User: The target is 1,4-alpha-glucan branching enzyme from an unclassified Mesorhizobium.

Target sequence: MSEAMTTSNHEVIRAWIEAREGRPAVVAAQGKAATLRVDFGEGDEDLRPIEWEDFFKFLDDNNLAFVHQDMTAEGITSRFNKFVPRE

Starting nanobody, numbered sequentially along the chain: QVQLQESGGGLVQPGGSLRLSCAASGFTDSSIGMSWVRQAPGEGREWVSVIFIGTGRTYYVDSVKGRFTIARDNVKNTLYLLMDSLKSDDTAVYYCAKDEEVPGGDFREYWGQGTQVTVSS

Computed backbone of the complex, before any changes:
């Protein structure tokens, strides 16, 4: 089953992102509605890179969890991710 | 050809209730999750709620917890947002969004055109 998994563990999140050649980012165009994103390269102009320290501080300060799919239904490495509030 | 069409918005008094619907056509088993996102006048888009297809897990932004319920009817391919105890701060255009797997391990997010919810006394 290629179900999405949820974690707030910094090391797991960083490893998942870096293994997929992603980088930590934020959406900067939304004023006070800033959110975390993962930048996989060909991202649009709204993504601003940030350092891992700032990424994880934002994650913890805003009580966020990282939802990630590791493999698609057909067994390909997945880049799906989303940030949701911790339960 | 995936299409998402929201409905059910309207004008309601504070404390009232609404049910939003999002009819999906062209919907396939490659869906990862479906979401509600809202945009208030003069503000950026705010994620409201998501349901993940594989697990059925749901998540909500803190400002709507206990008041809003996301639900999905698999038979009708329809997403719902049940909104109770509505407040003026809930006034926004509500969009349905759907995350789909695409070949190569990427995903694509599809959006509807939105439905207006106005909470005003």
């Amino acid at each position: 089953m290629s179900e999405a998994m949820t974690t707030s563990n910094h090391e797991v999140i960083r490893a998942w992102i870096e293994a997929r050649e992603g980088r930590p980012a934020v959406v900067a165009a939304q004023g006070k509605a800033a959110t975390l994103r993962v930048d996989f390269g060909e991202g649009d102009e709204d993504l601003r890179p940030i350092e891992w320290e700032d990424f994880f501080k934002f994650l913890d300060d805003n009580n966020l969890a990282f939802v990630h799919q590791d493999m698609t239904a057909e067994g390909i490495t997945s880049r799906f991710n989303k940030f949701v509030p911790r339960e | 050809q995936v299409q998402l069409q929201e409905s059910g918005g309207g004008l309601v008094q504070p404390g009232g209730s609404l049910r939003l619907s999002c009819a999906a056509s062209g919907f396939t088993d490659s869906s990862i999750g479906m979401s509600w996102v809202r945009q208030a006048p003069g503000e950026g888009r705010e994620w409201v709620s998501v349901i993940f297809i594989g697990t059925g897990r749901t998540y909500y932004v803190d400002s709507v917890k206990g008041r809003f319920t996301i639900a999905r009817d698999n038979v009708k391919n329809t997403l719902y947002l049940l909104m109770d105890s509505l407040k003026s701060d809930d006034t926004a255009v509500y969009y349905c969004a759907k995350d789909e797997e695409v070949p190569g391990g990427d995903f694509r997010e599809y959006w509807g055109q939105g439905t207006q919810v106005t909470v005003s006394s």

Reply: All structures and binding changes here are computed predictions, not measurements.

User: The binder's T55, in CDR2, rests against target E3. Relative to the starting design, would T55N be expected to raise or lower binding?

Reply: Raise it, most likely, so this mutant becomes the incumbent, the design that further changes build on. N55 still lies against E3. Its amide may suit this polar loop better, though the contacts show no clear cause.

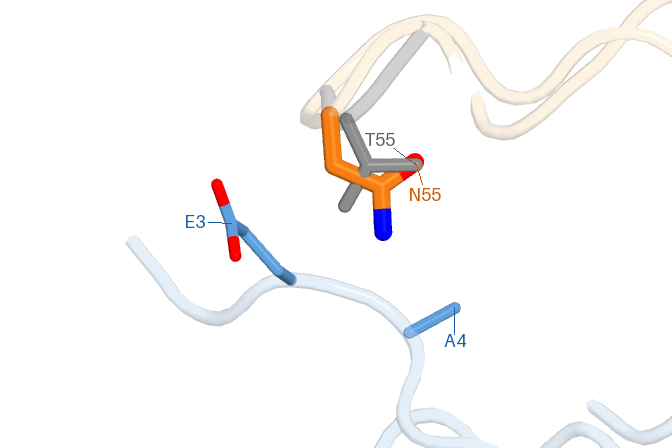
T55N beside target E3 and A4, with the old side chain gray, the new one orange and target residues blue. In every panel, a dashed line is a polar contact in that particular model; the text counts only contacts that most of the models share.

User: D106, in CDR3, forms a salt bridge with target R79 but sits near the like-charged target E42. Does D106Q give better affinity than the incumbent has?

Reply: No, poorer predicted affinity. Q106 only grazes those residues, and binder E101 loses its hydrogen bonds to target Q69 and A73. These losses probably outweigh any relief from repulsion.

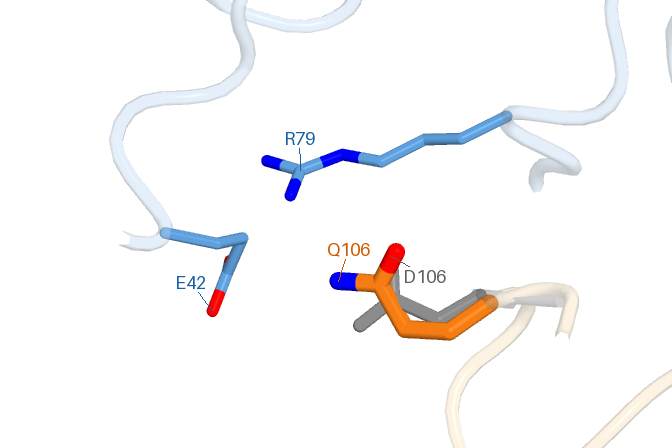
D106Q with target E42 and R79.

User: Binder N55 leans on target E3. If we swap in N55S, does the binder hold on any differently?

Reply: Yes, it is predicted to lose some hold. S55 still meets E3, while binder E101 loses its bond to the target's A73 backbone. Serine and threonine both trail asparagine, suggesting that an amide fits here better than a short hydroxyl side chain.

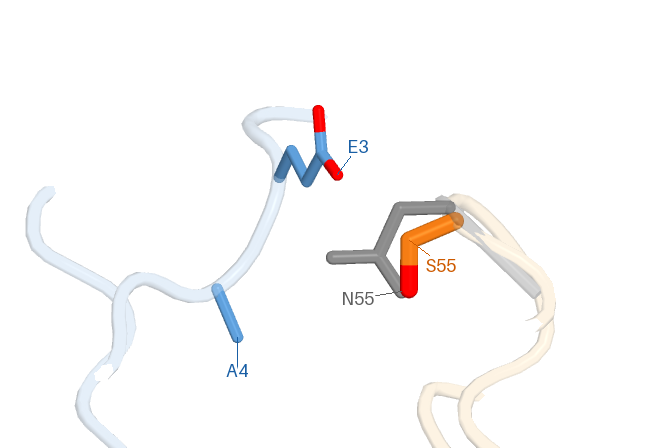
N55S with target E3 and A4.

User: D99, in CDR3, touches target F80 and pairs with target K82. Tell me whether D99E gains or loses affinity.

Reply: It loses affinity in the prediction. E99 keeps both contacts, but binder E109 loses its own salt bridge to K82, while framework contacts appear with target K32 and K82. The longer side chain may disturb how the two acids share one lysine.

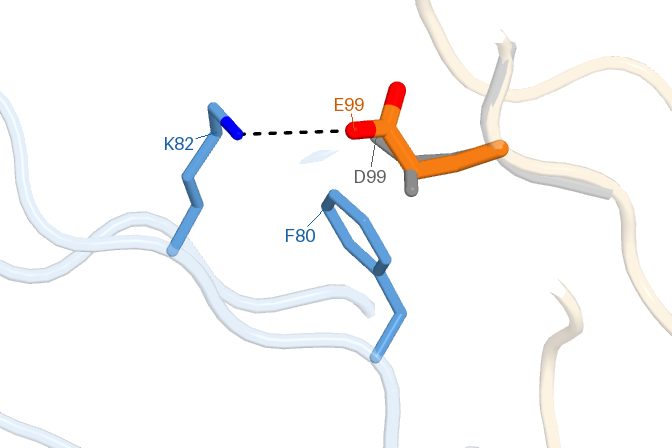
D99E with target F80 and K82.

User: F107, in CDR3, lies against target R79 and F80. Does F107N strengthen or weaken the complex?

Reply: It weakens the modelled complex. N107 reaches F80 but not R79, and a new salt bridge from binder E46 to target K32 does not compensate. A small amide probably cannot replace the ring's broad packing surface.

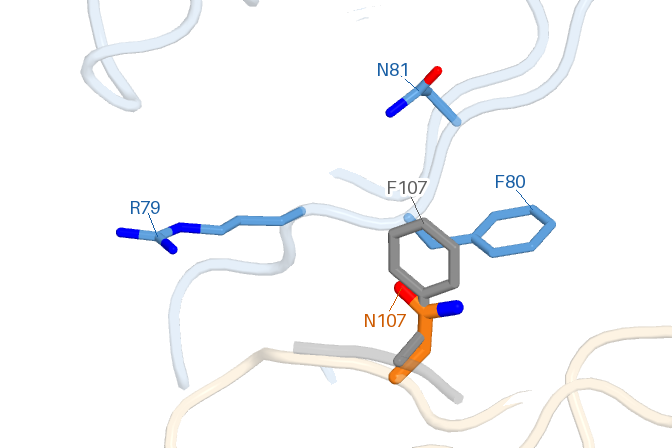
F107N with target R79, F80 and N81.

User: F52, in CDR2, covers target V67 and F80. Would F52E be expected to raise or lower binding?

Reply: Lower it, most likely. E52 only brushes target T6 and V67, and binder E101 loses its hydrogen bonds, although binder R57 gains one to T6. A carboxylate is presumably a poor match for this hydrophobic patch.

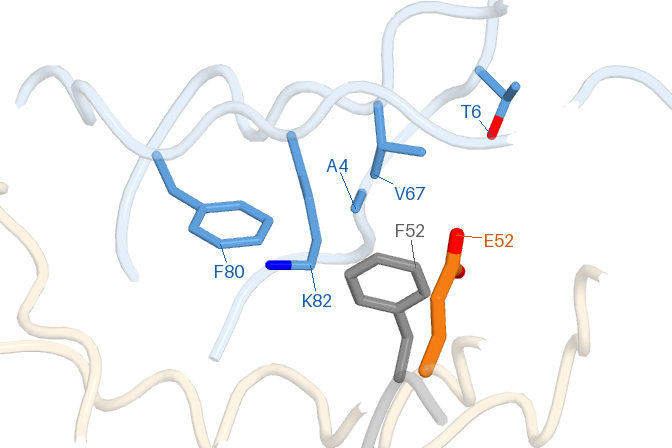
F52E with target T6, V67, F80 and K82.

User: I32, in CDR1, contacts target Q69 and F80. Does I32H improve on the incumbent's affinity?

Reply: Yes, predicted affinity is better, and the incumbent now carries I32H/T55N. H32 keeps both contacts and hydrogen-bonds to Q69, while binder F52 and Y59 pack more widely along the target's K82 to P85 stretch. Those gains apparently outweigh the loss of polar links from binder Y59, D99 and E101 to target T6, K82 and Q69, respectively.

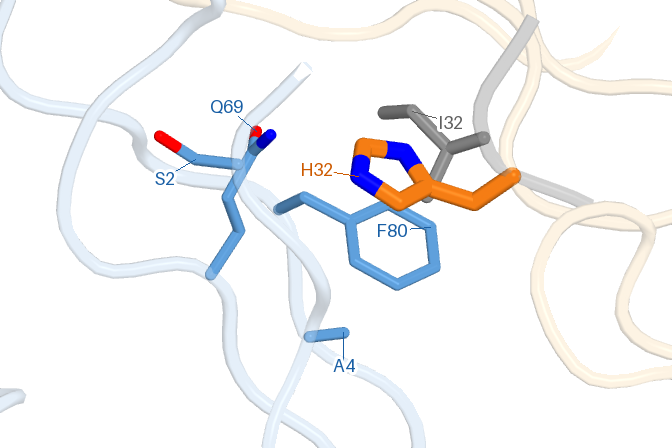
I32H with target Q69 and F80.

User: In CDR3, D99 now touches target F80, D106 pairs with target R79, and F107 meets target T72 and F80. Does D99S/D106G/F107Y alter the binder's hold?

Reply: Yes, it is predicted to hold far less well. No reliable bound arrangement emerges. Removing two acids that face a basic surface may contribute, but no single change can be blamed.

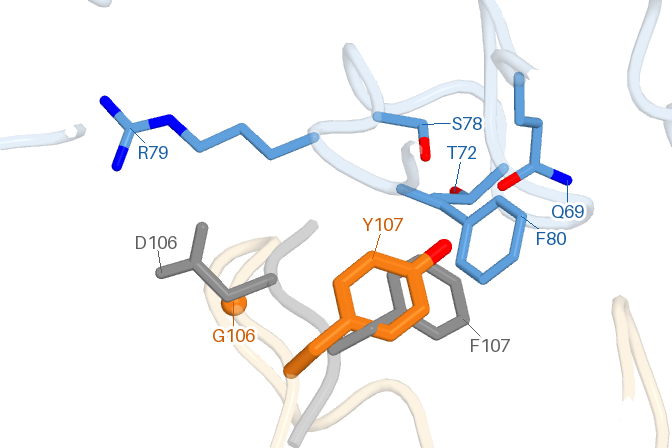
F107Y and D106G overlaid on the earlier pose, with target T72, R79 and F80.

User: Binder H32 contacts target Q69 and F80, G54 in CDR2 has no steady partner, and D106 pairs with target R79. Does H32L/G54K/D106G gain or lose affinity?

Reply: It gains predicted affinity and becomes the incumbent, retaining N55. L32 keeps only F80, and G106 gives up the salt bridge. K54 hydrogen-bonds to target S2 and lies along S2 and E3, while binder N55 bonds to the target's A4 backbone and Y59 regains target T6. A firmer grip on the target's N-terminal segment could explain the gain, though the changes are not separated.

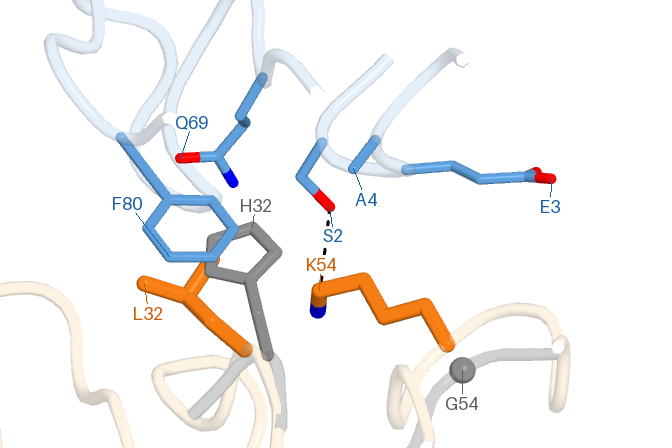
H32L and G54K with target S2, E3, Q69 and F80.

User: S35, in CDR1, scarcely reaches target K82. Does S35Q strengthen or weaken the complex?

Reply: It is expected to weaken it. Q35 gains a hydrogen bond to K82, but CDR2 loses packing against target V84 and S2 and its bond to target A4. Fitting the longer side chain may nudge that loop out of place.

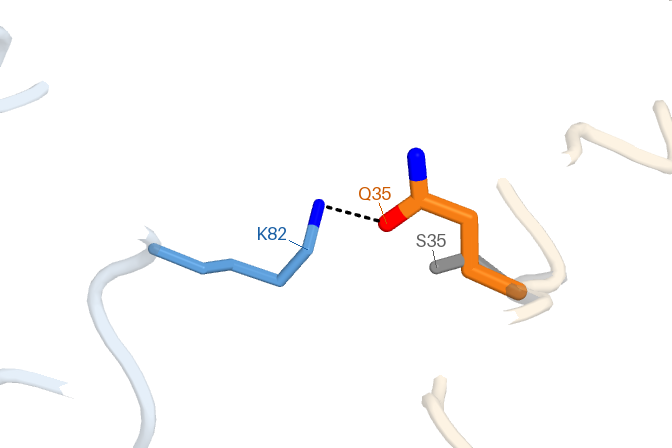
S35Q with target K82.

User: E101, in CDR3, hydrogen-bonds to target Q69 and the A73 backbone, and nestles against T72 and A73. Would E101P raise or lower binding relative to the incumbent?

Reply: Lower it sharply, by prediction, leaving no dependable pose. Proline cannot make glutamate's side-chain hydrogen bonds, and its ring may also distort the loop.

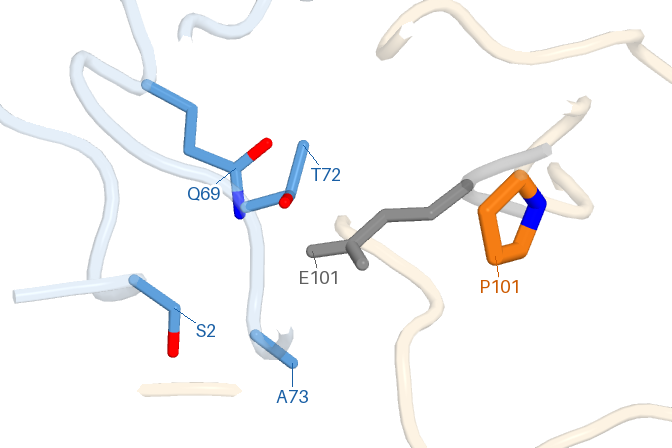
E101P overlaid on the earlier pose, with target Q69, T72 and A73.

User: Binder L32 touches target F80, G105 bonds backbone to backbone with target R79, and F107 contacts both. Does L32M/G105N/F107W give better affinity?

Reply: No, far poorer predicted affinity. The old contacts persist, and M32, N105 and W107 add packing against target Q69, R79 and F40, respectively. However, binder K54 lets go of target S2, and binder G104 loses its backbone bond to R79. The combined bulk may push these anchors apart.

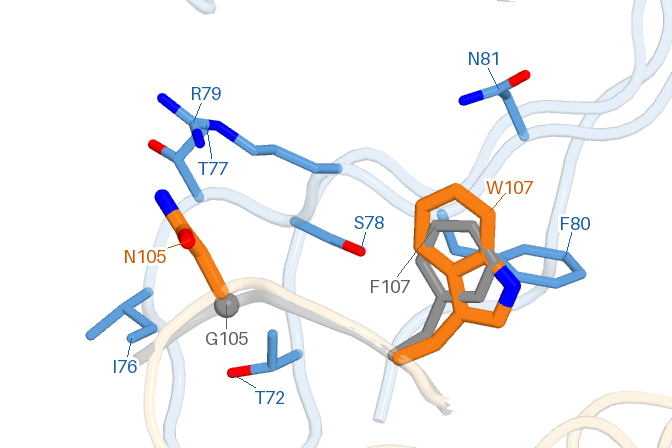
G105N and F107W with target T72, S78, R79 and F80.

User: Y59, in CDR2, bonds to target T6 and touches V84 and E87. Binder D99 and E109 both pair with target K82, and D99 also meets F80. With Y59K/D99L/E109D, does the binder hold on differently?

Reply: Yes, its modelled hold is much weaker, and it sits in a different pose. K59 has no steady partner, L99 meets target V26, and D109 touches target A28 and pairs with target R48. Losing the tyrosine and the charge pairing together probably undermines the original fit.

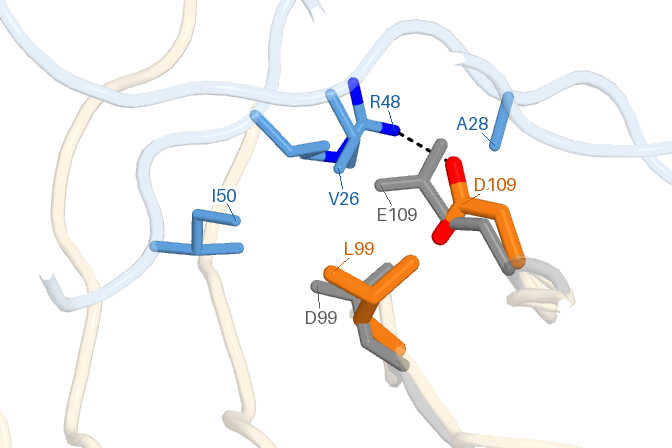
E109D and D99L with target V26, A28 and R48, the old binder overlaid on the new pose.

User: Binder F52 now sits among target V67, F80, K82 and V84. Tell me whether F52Y gains or loses affinity.

Reply: It loses a great deal of predicted affinity, and the mutant cannot be placed with confidence. The only addition is a hydroxyl, so this largely nonpolar site may lack either room or a hydrogen-bond partner for it.

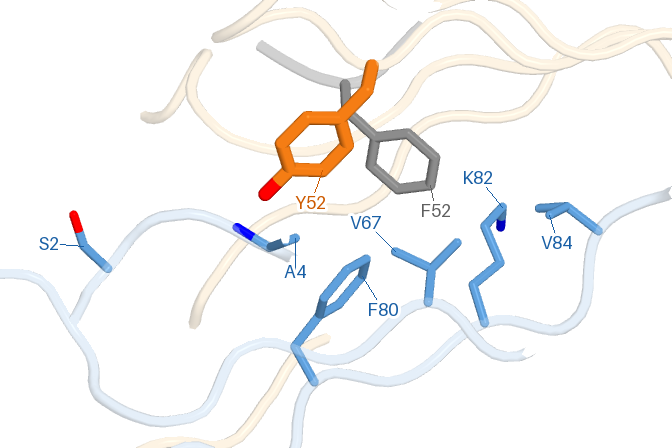
F52Y with target V67, F80, K82 and V84.

User: Binder E101 engages target Q69, T72 and A73, G106 skims target R79, and F107 rests on R79 and F80. Does E101D/G106N/F107N strengthen or weaken the complex?

Reply: It greatly weakens the predicted complex, and the pose is uncertain. F107N is already unfavorable alone in an earlier incumbent, and aspartate may be too short to reach glutamate's partners.

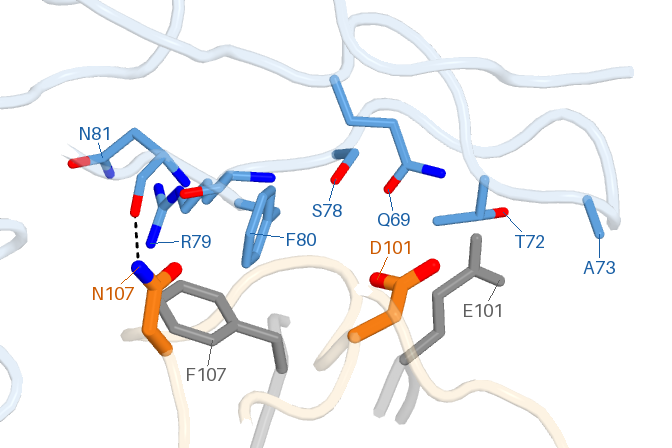
E101D and F107N with target Q69, A73, R79 and F80.

User: Binder L32 meets target F80, K54 holds target S2 and E3, and E101 bonds to target Q69 and A73. Would L32V/K54N/E101V be expected to raise or lower binding?

Reply: Lower it, most likely by a wide margin. There is no trustworthy pose to inspect. Valine cannot supply E101's hydrogen bonds, which is a plausible cause, but the other changes may matter too.

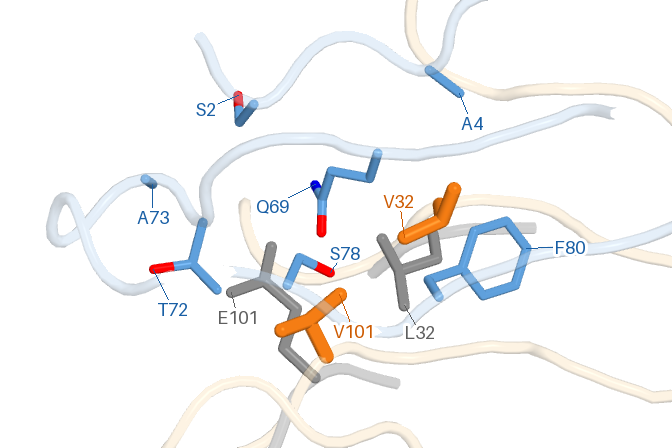
E101V and L32V with target Q69, T72, A73 and F80.

User: G105, in CDR3, shares a backbone hydrogen bond with target R79. Does G105H give better affinity than the incumbent has?

Reply: No, much poorer computed affinity, with no well-defined placement. Glycine may permit a close approach or backbone shape that histidine hinders. Asparagine keeps the bond in the earlier triple mutant, so a side chain here does not necessarily break it.

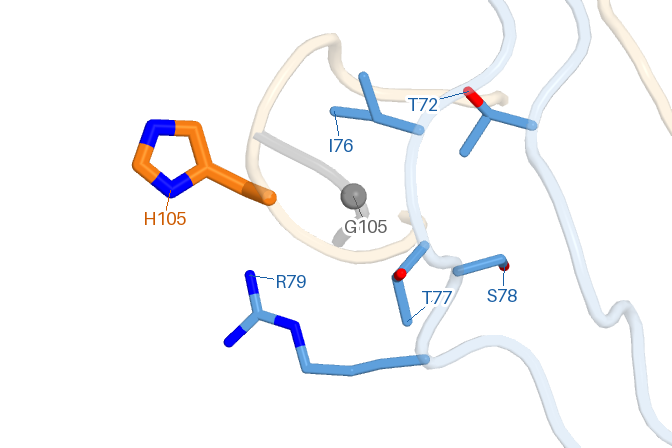
G105H overlaid on the earlier pose, with target I76, T77, S78 and R79.

User: Binder N55 bonds to target E3 and A4, D99 contacts target F80 and K82, and E101 bonds to target Q69 and A73. Does swapping in N55S/D99E/E101P affect the hold?

Reply: Yes, the predicted hold falls steeply, and no credible pose remains. Each change is unfavorable when made alone, E101P severely so, and their costs probably combine.

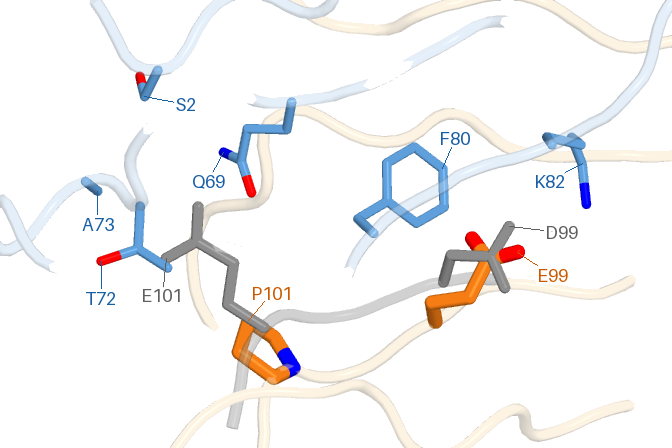
E101P and D99E overlaid on the earlier pose, with target Q69, A73, F80 and K82.

User: Which design comes out best overall?

Reply: The incumbent, with I32L/G54K/T55N/D106G relative to the start. Its predicted binding is far better than the starting nanobody's, and its interface is modelled with confidence.

Final sequence: QVQLQESGGGLVQPGGSLRLSCAASGFTDSSLGMSWVRQAPGEGREWVSVIFIKNGRTYYVDSVKGRFTIARDNVKNTLYLLMDSLKSDDTAVYYCAKDEEVPGGGFREYWGQGTQVTVSS

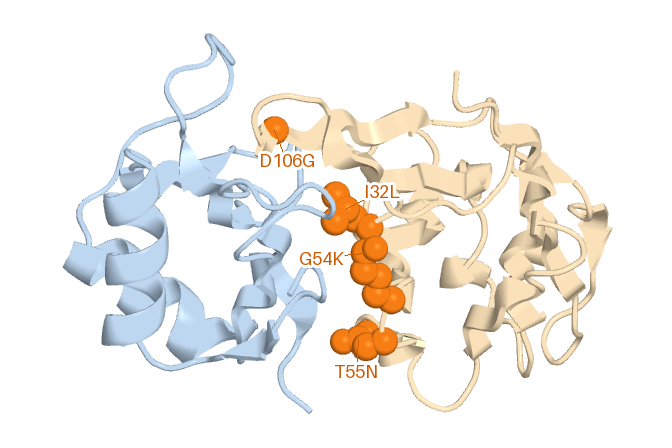
The whole final complex, with the target pale blue, the binder pale orange and side chains that differ from the start as orange spheres.

User: What does this target want from a binder?

Reply: The predictions favor a hydrophobic center around target F80, with phenylalanine at binder positions 52 and 107. Position 32 is more tolerant, since histidine and leucine both appear in improved designs.

Around that center, they favor polar groups with the proper reach: binder D99 and E109 for target K82, and E101 for target Q69 and A73. In CDR2, N55 and Y59 engage the target's N-terminal segment, as does K54, whose benefit is seen only in combination. Glycines 104 and 105 bond to target R79 through their backbones, and the salt bridge from position 106 can be spared in the best design.

They disfavor glutamate or tyrosine at 52, asparagine at 107, proline at 101, histidine at 105, and lengthening to glutamine at 35 or glutamate at 99. An added contact is worth judging against the contacts it displaces elsewhere.